# Shaping a nanobody against a Corynebacterium IrrE-like domain

A lone phenylalanine sits among the helices of this binding site, which also takes in a strand near the start of the chain. The target is an IrrE N-terminal-like domain-containing protein from Corynebacterium aquilae. Nothing here is measured: both structures and outcomes are computer predictions.

Target sequence: MAYSAGIRIIWHNGHARGYYDNERRVISLRNGMSDREARSTLAHELGHALHGDTPTPDPVLHARQERRANEFAARLLIDPAELAVAEAAYGADTFTLARELDVSPHLIDTFRATVRTR

Starting nanobody: QVQLVESGGGLVQPGGSLRLSCAASGFTSPVLLLAWFRQAPGKEREGVSWLVASSDSRTYVDSVKDRFTISRHNANNTVYLQMNMLKPEDTAIYYCAAVVLRIGPGEITINIYWGQGTQVTVSS

Co-folded model of the target and the binder:
């Protein structure tokens, strides 16, 4: 009854932190990233995989795909209760919170913007 | 041996409601994410709603926000999608998905399990 389509995690050299190849069913992560950066990038690429995102020359559509993938990653990796505890204990500094929650700083900002605007 | 079984689809008039169920079984690793996706004829599969297992965080795409509710029963591993105020543009095959991280010797794989889908048709 269930279908599985495995997505292999591979590593590359180059400029892009990560990408998702829908045809090959591959998420690729750049070598040399910290564990925090790699984990956050993987969550972002999983967002593309679940939505079946493909490359687009339309900059508006591209931005929407990227925003959707970032919002997915932020909600996947950031527990709202843990963030609230960290904010109470350490304050609102994005880099401090990213370190405490073990995510890339931009996901903290993404999560807060999502909660703020709903 | 993993199974995802959707049910609850059908034909409904605009403004009506349906509740989809997804019974999940056979997982040997914790599920990271439970999700509903849909695919209308001639369109790409698109996300509808998802639930992060660890935090119980729930997300909805804008087109269904305030009309659809994702929920689950931990006791029977069933995830639900309550769909209210249905519109013709909600017509699609709805798929349940589960995301599991698999770690093997020198390899990391993400397994996405998909159900067969259940048809939802909103037509007068």
């Amino acid at each position: 009854m269930a279908y599985s389509a495995g997505i292999r995690i591979i590593w590359h050299n180059g400029h892009a932190r990560g990408y998702y190849d829908n045809e090959r069913r591959v998420i690729s992560l750049r070598n040399g990233m910290s564990d925090r950066e790699a984990r956050s990038t993987l969550a972002h690429e999983l967002g593309h995989a679940l939505h079946g995102d493909t490359p687009t020359p339309d900059p508006v559509l591209h931005a929407r795909q990227e925003r959707r993938a970032n919002e997915f990653a932020a909600r996947l990796l950031i527990d709202p209760a843990e963030l609230a505890v960290a904010e109470a204990a350490y304050g609102a500094d994005t880099f401090t919170l990213a370190r405490e929650l073990d995510v890339s700083p931009h996901l903290i900002d993404t999560f807060r913007a999502t909660v703020r605007t709903r | 041996q993993v199974q995802l079984v959707e049910s609850g689809g059908g034909l409904v008039q605009p403004g009506g409601s349906l509740r989809l169920s997804c019974a999940a079984s056979g997982f040997t690793s914790p599920v990271l994410l439970l999700a509903w996706f849909r695919q209308a004829p001639g369109k790409e599969r698109e996300g509808v709603s998802w639930l992060v297992a660890s935090s119980d965080s729930r997300t909805y795409v804008d087109s269904v926000k305030d009309r659809f509710t994702i929920s689950r029963h931990n006791a029977n591993n069933t995830v639900y999608l309550q769909m209210n105020m249905l519109k013709p543009e909600d017509t699609a095959i709805y798929y349940c998905a589960a995301v599991v991280l698999r770690i093997g010797p020198g390899e990391i794989t993400i397994n996405i399990y998909w159900g067969q889908g259940t048809q939802v048709t909103v037509s007068s």

Numbering runs sequentially along each chain, without an antibody scheme. Target residues are always marked as such; all others belong to the nanobody.

In the starting model, I108, I110, I112 and W114, in and just after CDR3, pair backbone to backbone with target I9, I7, A5 and Y3. L33 and W50 meet target F72, while CDR2 lies near target R75, L76 and D79. Each mutant is made from, and compared with, the best design so far.

## CDR3 and the target strand

Problem. What does V52L/R58G/I110A, spanning CDR2 and CDR3, do?

Solution. Predicted affinity is lower. A110 keeps the backbone bond to target I7 but loses isoleucine's contact with target I9 and L46. G58 gives up a hydrogen bond to target R75, while L52 still meets target L76. Lost nonpolar packing is a plausible cause, though not isolated.

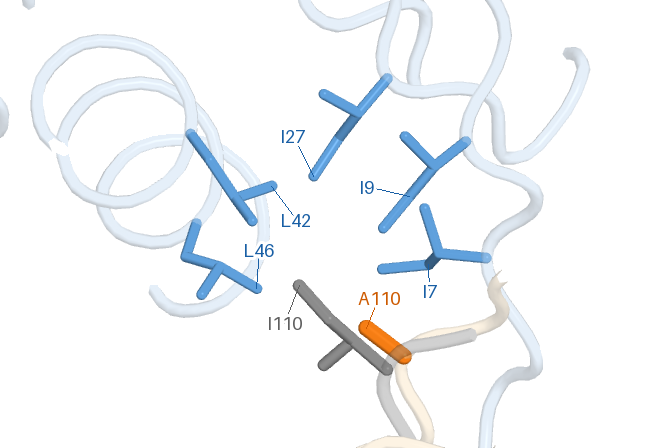
I110A near target I7, I9 and L46, with the old side chain gray, the new one orange and target residues blue. Here and below, any dashes link polar atoms that lie close in one sampled model; only those that persist from model to model count as bonds in the text.

Problem. How does R58G/I110L compare?

Solution. Predicted affinity is about the same. The pose shifts, and L110 retains target I7 and I9 but not L46. The bond from position 58 disappears again, so it seems dispensable.

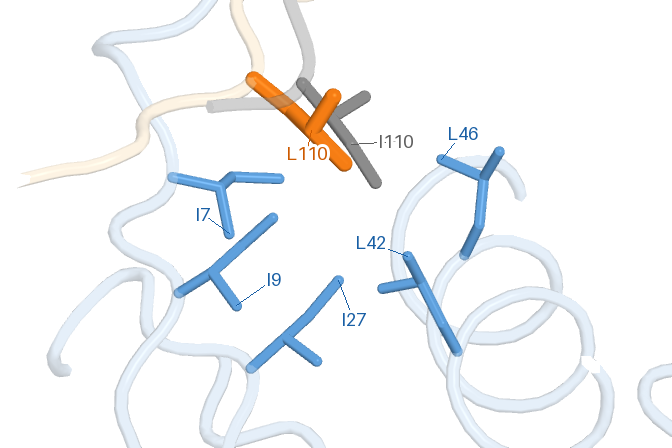
I110L near target I7, I9 and L46.

Problem. What follows from I110T/Y113L, both in CDR3?

Solution. The mutant is predicted to bind far more weakly, and no reliable complex emerges. Threonine brings a hydroxyl toward nonpolar target I9 and L46, and the tyrosine that lay against target S4 is gone. Either could contribute.

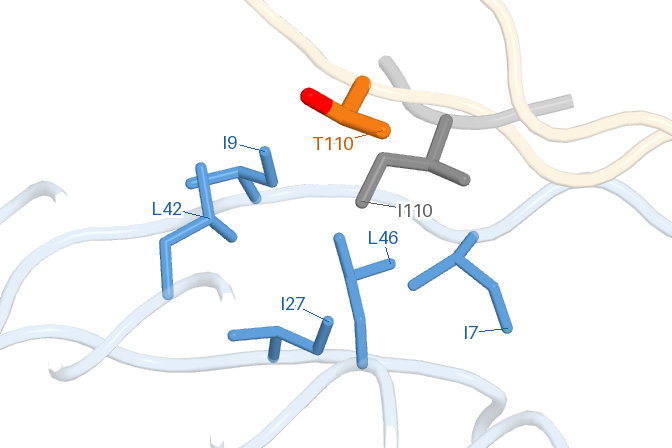
I110T near target I7, I9 and L46.

Problem. What does I110L do alone?

Solution. The computed effect is neutral. Leucine preserves the backbone bond to target I7 and the contact with target I9. Losing target L46 evidently costs little when the side chain stays bulky and nonpolar.

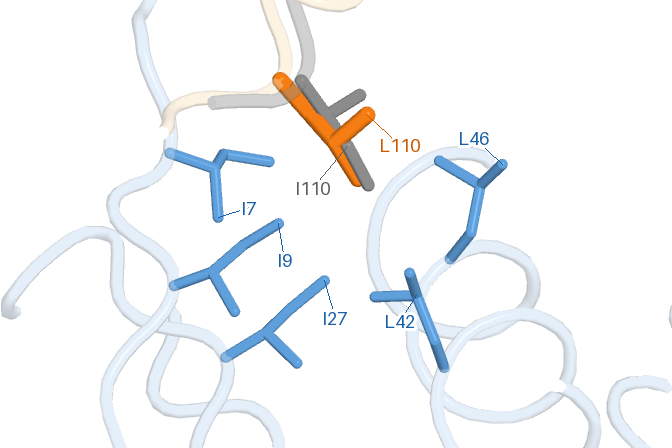
I110L beside target I7, I9 and L46.

Problem. How does L33I/S55G/I112T, with a substitution in each CDR, fare?

Solution. It underperforms badly in silico, and its placement is uncertain. The original residues met target F72, D79, and I7 with L50, respectively. A smaller, polar residue at 112 may suit its greasy surroundings poorly, but the blame cannot be divided.

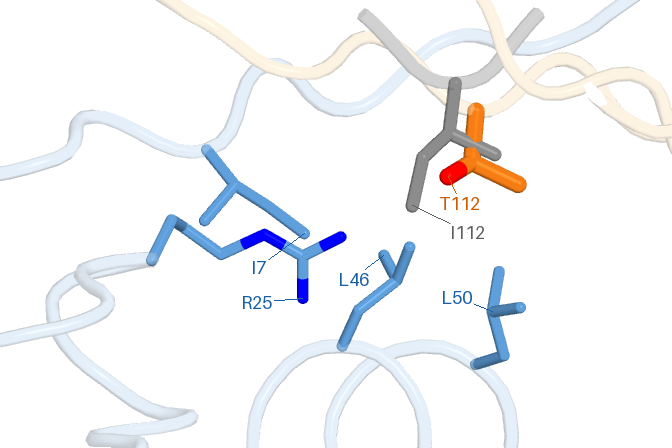
I112T near target I7, L46 and L50.

Problem. What about I110E/I112L in CDR3?

Solution. The pair is computed to be strongly unfavorable, with no dependable pose. Glutamate would put a charge beside target I9 and L46, where shedding water is probably costly. Leucine may also fit differently between target I7 and L50.

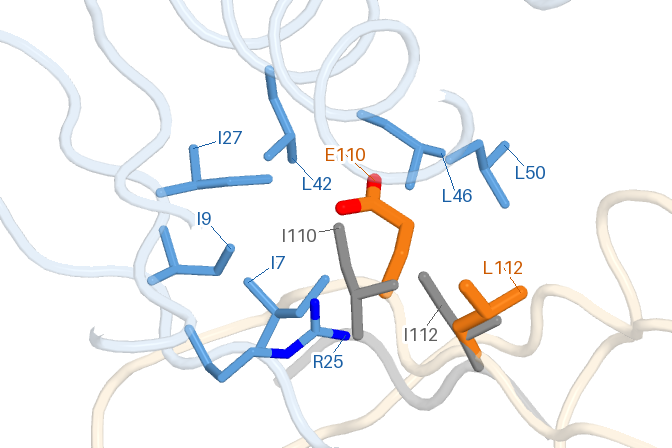
I110E/I112L laid onto the earlier pose, near target I7, I9, L46 and L50.

Problem. What happens with I108L/Y113G, also in CDR3?

Solution. Predicted affinity hardly moves. L108 keeps both the backbone bond and the packing at target I9. G113 only grazes target Y3 and S4, while E44 gains a salt bridge to target R68. The tyrosine ring appears unnecessary in this combination.

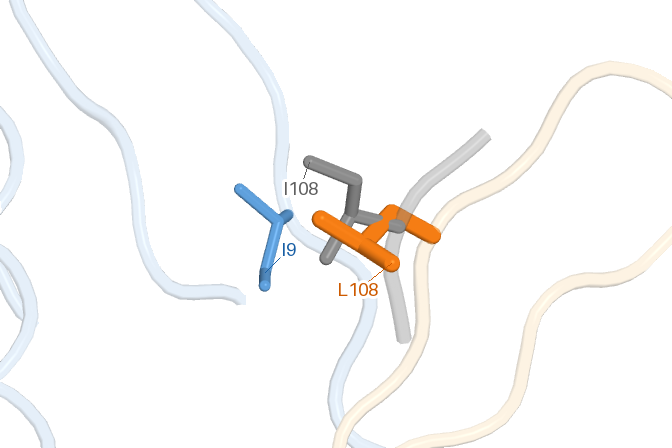
I108L beside target I9.

## The CDR2 side and the strand pairing

Problem. Does S55N in CDR2 change anything?

Solution. The mutant performs about equally in silico. Serine touched target D79, whereas asparagine finds no lasting partner, so that contact probably contributes little.

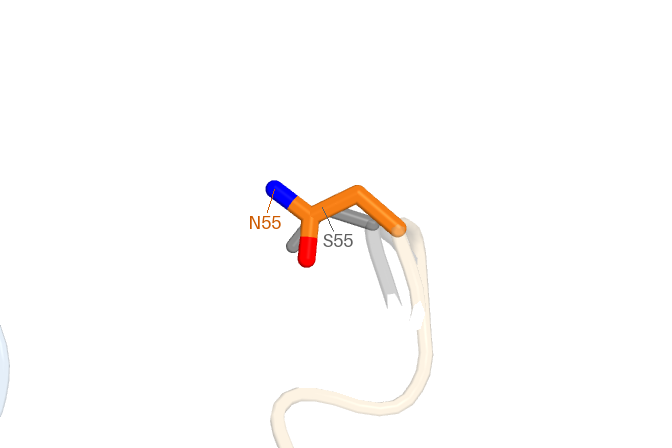
S55N with the old binder laid onto the new pose, and no target residue close enough to draw.

Problem. How does S57A/I108L/I112S, in CDR2 and CDR3, fare?

Solution. It is predicted to bind more weakly, and the model cannot place it reliably. S57 only brushed target R75, and I108L was tolerated earlier. Suspicion therefore falls on S112, which is too small and polar to replace isoleucine's packing against target I7 and L50.

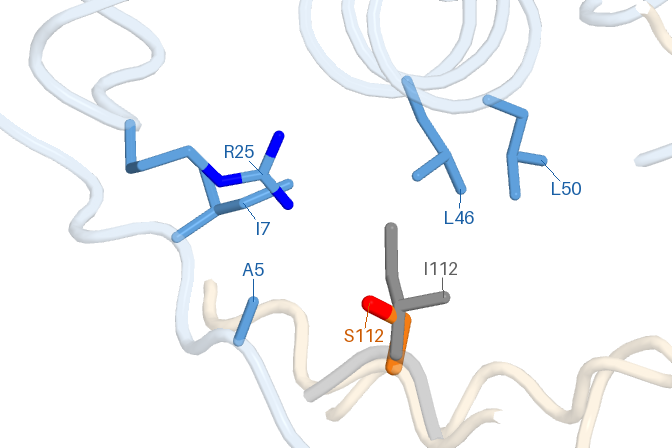
I112S laid onto the earlier pose, near target A5, I7 and L50.

Problem. What does L33E/V52I, in CDR1 and CDR2, do?

Solution. Predicted affinity is lower, and the pose is uncertain. L33 rested against target F72 and V52 against target L76. A carboxylate seems a poor partner for that aromatic ring, although the extra bulk at 52 may matter too.

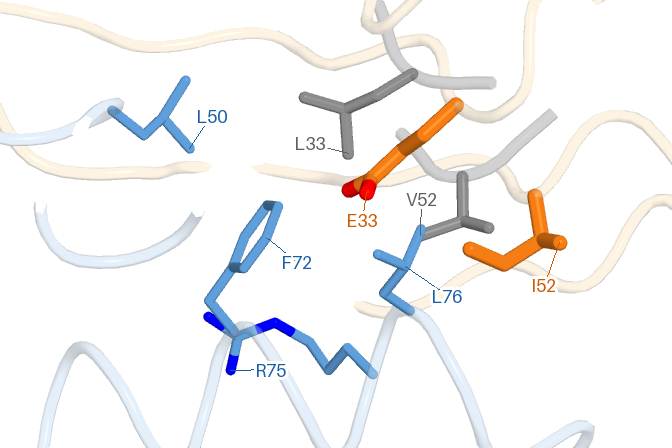
L33E/V52I near target F72, R75 and L76.

Problem. What comes of S29A/I110L, in CDR1 and CDR3?

Solution. Computed binding is essentially unchanged. Neither residue at 29 engages the target, and leucine again holds target I7 and I9.

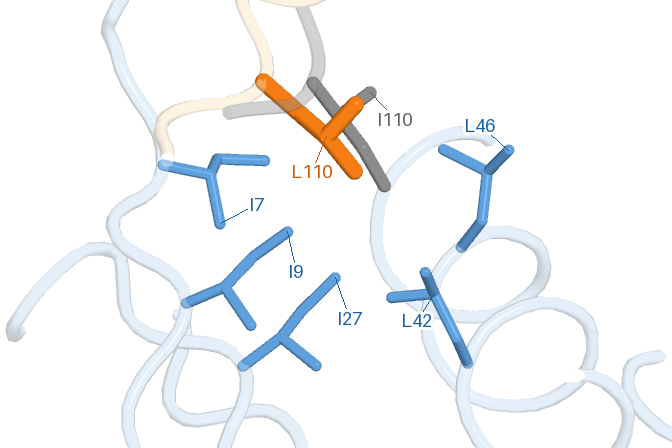
I110L alongside target I7, I9 and L46.

Problem. How does CDR3 respond to I110R/I112L/Y113L?

Solution. The mutant underperforms by a wide margin in silico, with no trustworthy complex. Arginine, like glutamate earlier, would carry charge into the patch around target I9 and L46. Both mutants also contain I112L, however, so charge remains an inference.

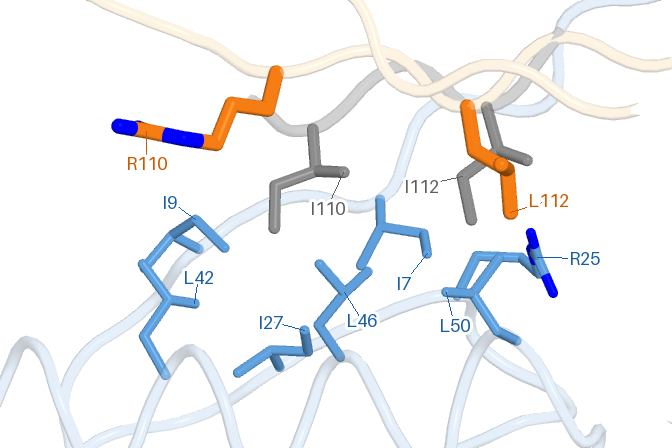
I110R/I112L laid onto the earlier pose, near target I7, I9, L46 and L50.

Problem. What is the effect of S57R/N111T, in CDR2 and CDR3?

Solution. Predicted affinity is higher, and this becomes the best design so far. Where serine barely reached target R75, R57 hydrogen-bonds to the backbone of target R75, L76 and I78 and lies against target D79. Carbonyls at a helix end and a nearby acid should suit arginine. T111 only skims the target strand.

Elsewhere, E44 gains salt bridges to target R64 and R68, while V52, V99 and I110 lose some packing. R57 looks the likelier contributor, but the substitutions come together.

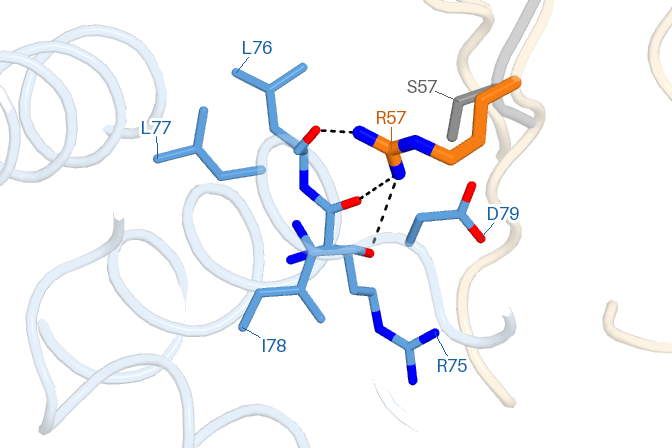
S57R near target R75, L76, I78 and D79, with the old binder laid onto the new pose.

Problem. On this new background, what does D56G/I110L do?

Solution. It makes no appreciable difference in silico. Position 56 in CDR2 has no stable partner either way, and L110 reproduces isoleucine's contacts with target I7 and I9.

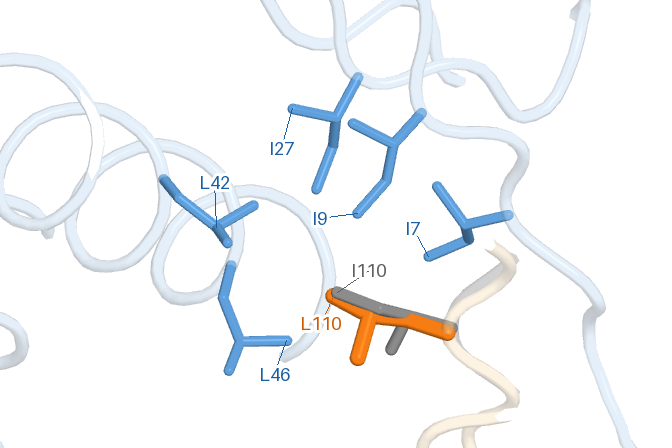
I110L next to target I7, I9 and L46.

Problem. What does the charge reversal R57E do?

Solution. Predicted affinity is much lower. Glutamate loses the bonds to the backbone of target R75, L76 and I78, and merely grazes target P80. Salt bridges from E44 to target R64 and from D62 to target R75 also vanish. This single substitution shows that position 57 matters, probably because glutamate cannot donate to carbonyls and is repelled by target D79.

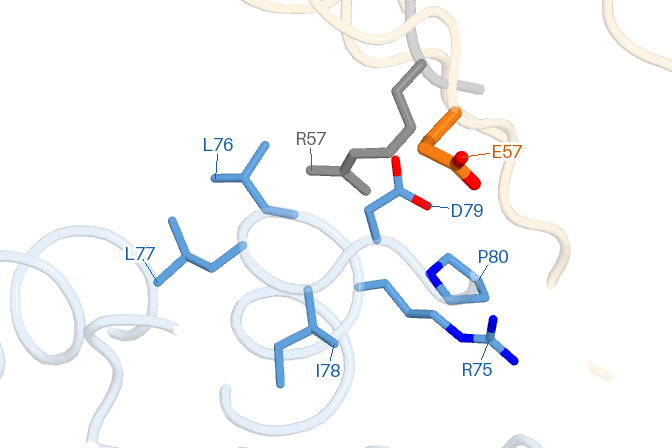
R57E near target R75, L76, I78, D79 and P80.

Problem. How does W50M/V52I/I110K, in CDR2 and CDR3, fare?

Solution. It is computed to be highly unfavorable, and no convincing pose is found. Methionine removes the broad ring lying against target F72 and R75, and lysine brings charge toward target I9. Both are plausible causes, and V52I cannot be cleared.

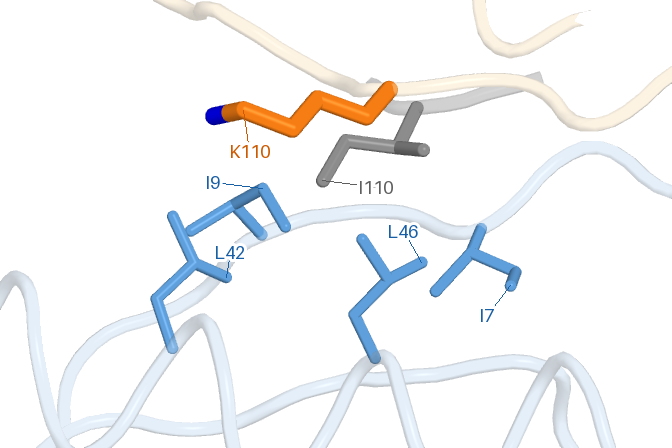
I110K laid onto the earlier pose, near target I7, I9 and L46.

## The interface rim and the helix face

Problem. What does S54E/L101K/I108E, in CDR2 and CDR3, do?

Solution. The mutant outperforms in silico, and all three substitutions are carried forward. E108 keeps the backbone bond to target I9 and now also rests against it, so charge is tolerated here. Positions 54 and 101 have no lasting target contact before or after. The contacts do not clearly explain the gain.

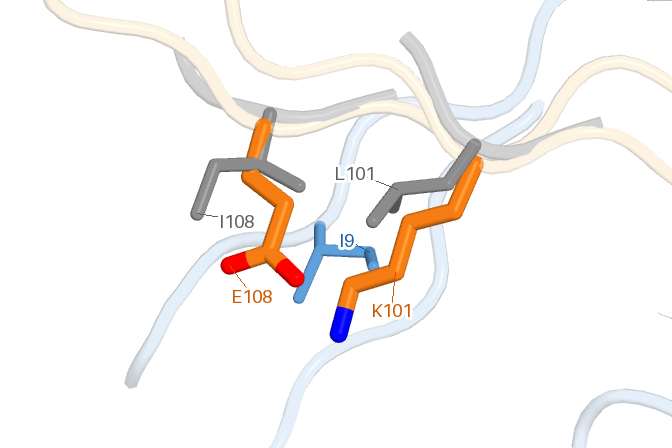
I108E/L101K, with target I9 drawn.

Problem. What does T59I in CDR2 do?

Solution. It is predicted to bind more tightly and is kept. Threonine met only target R75, while isoleucine also reaches target L76. The added nonpolar surface probably suits the leucine and the arginine's hydrocarbon stem, despite lost framework contacts with target A2 and Y3.

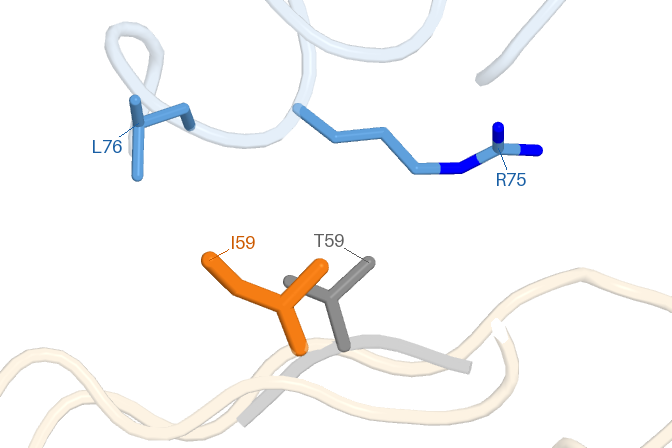
T59I beside target R75 and L76.

## What this target wants

The best design overall carries S54E/S57R/T59I/L101K/I108E/N111T. Its modelled interface is confident, and its predicted affinity is far higher than the starting nanobody's.

Final nanobody: QVQLVESGGGLVQPGGSLRLSCAASGFTSPVLLLAWFRQAPGKEREGVSWLVAESDRRIYVDSVKDRFTISRHNANNTVYLQMNMLKPEDTAIYYCAAVVKRIGPGEETITIYWGQGTQVTVSS

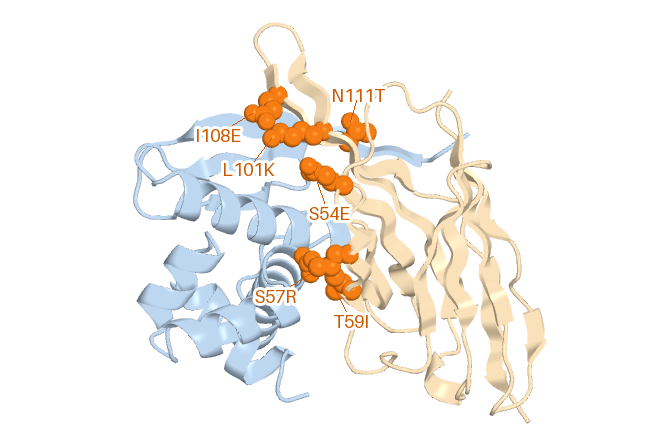
The final complex, with the target pale blue, the binder pale orange and side chains that differ from the start as orange spheres.

The predictions favor backbone pairing from positions 108, 110, 112 and 114 to target I9, I7, A5 and Y3. Position 110 suits isoleucine or leucine, and 112 is safest as isoleucine, facing target I7 and L50. Position 108 accepts leucine or glutamate.

On the helical side, they favor arginine at 57 for the backbone around target R75 and L76, and isoleucine at 59 against those residues' side chains. L33 and W50 are worth keeping near target F72 and L76, as are E44 and D62, whose salt bridges reach target R64, R68 and R75.

The clearest thing to avoid is glutamate at 57. Small, polar or charged residues at 110, replacements at 112 and charge at 33 also accompany weaker predicted binding, though always alongside other substitutions.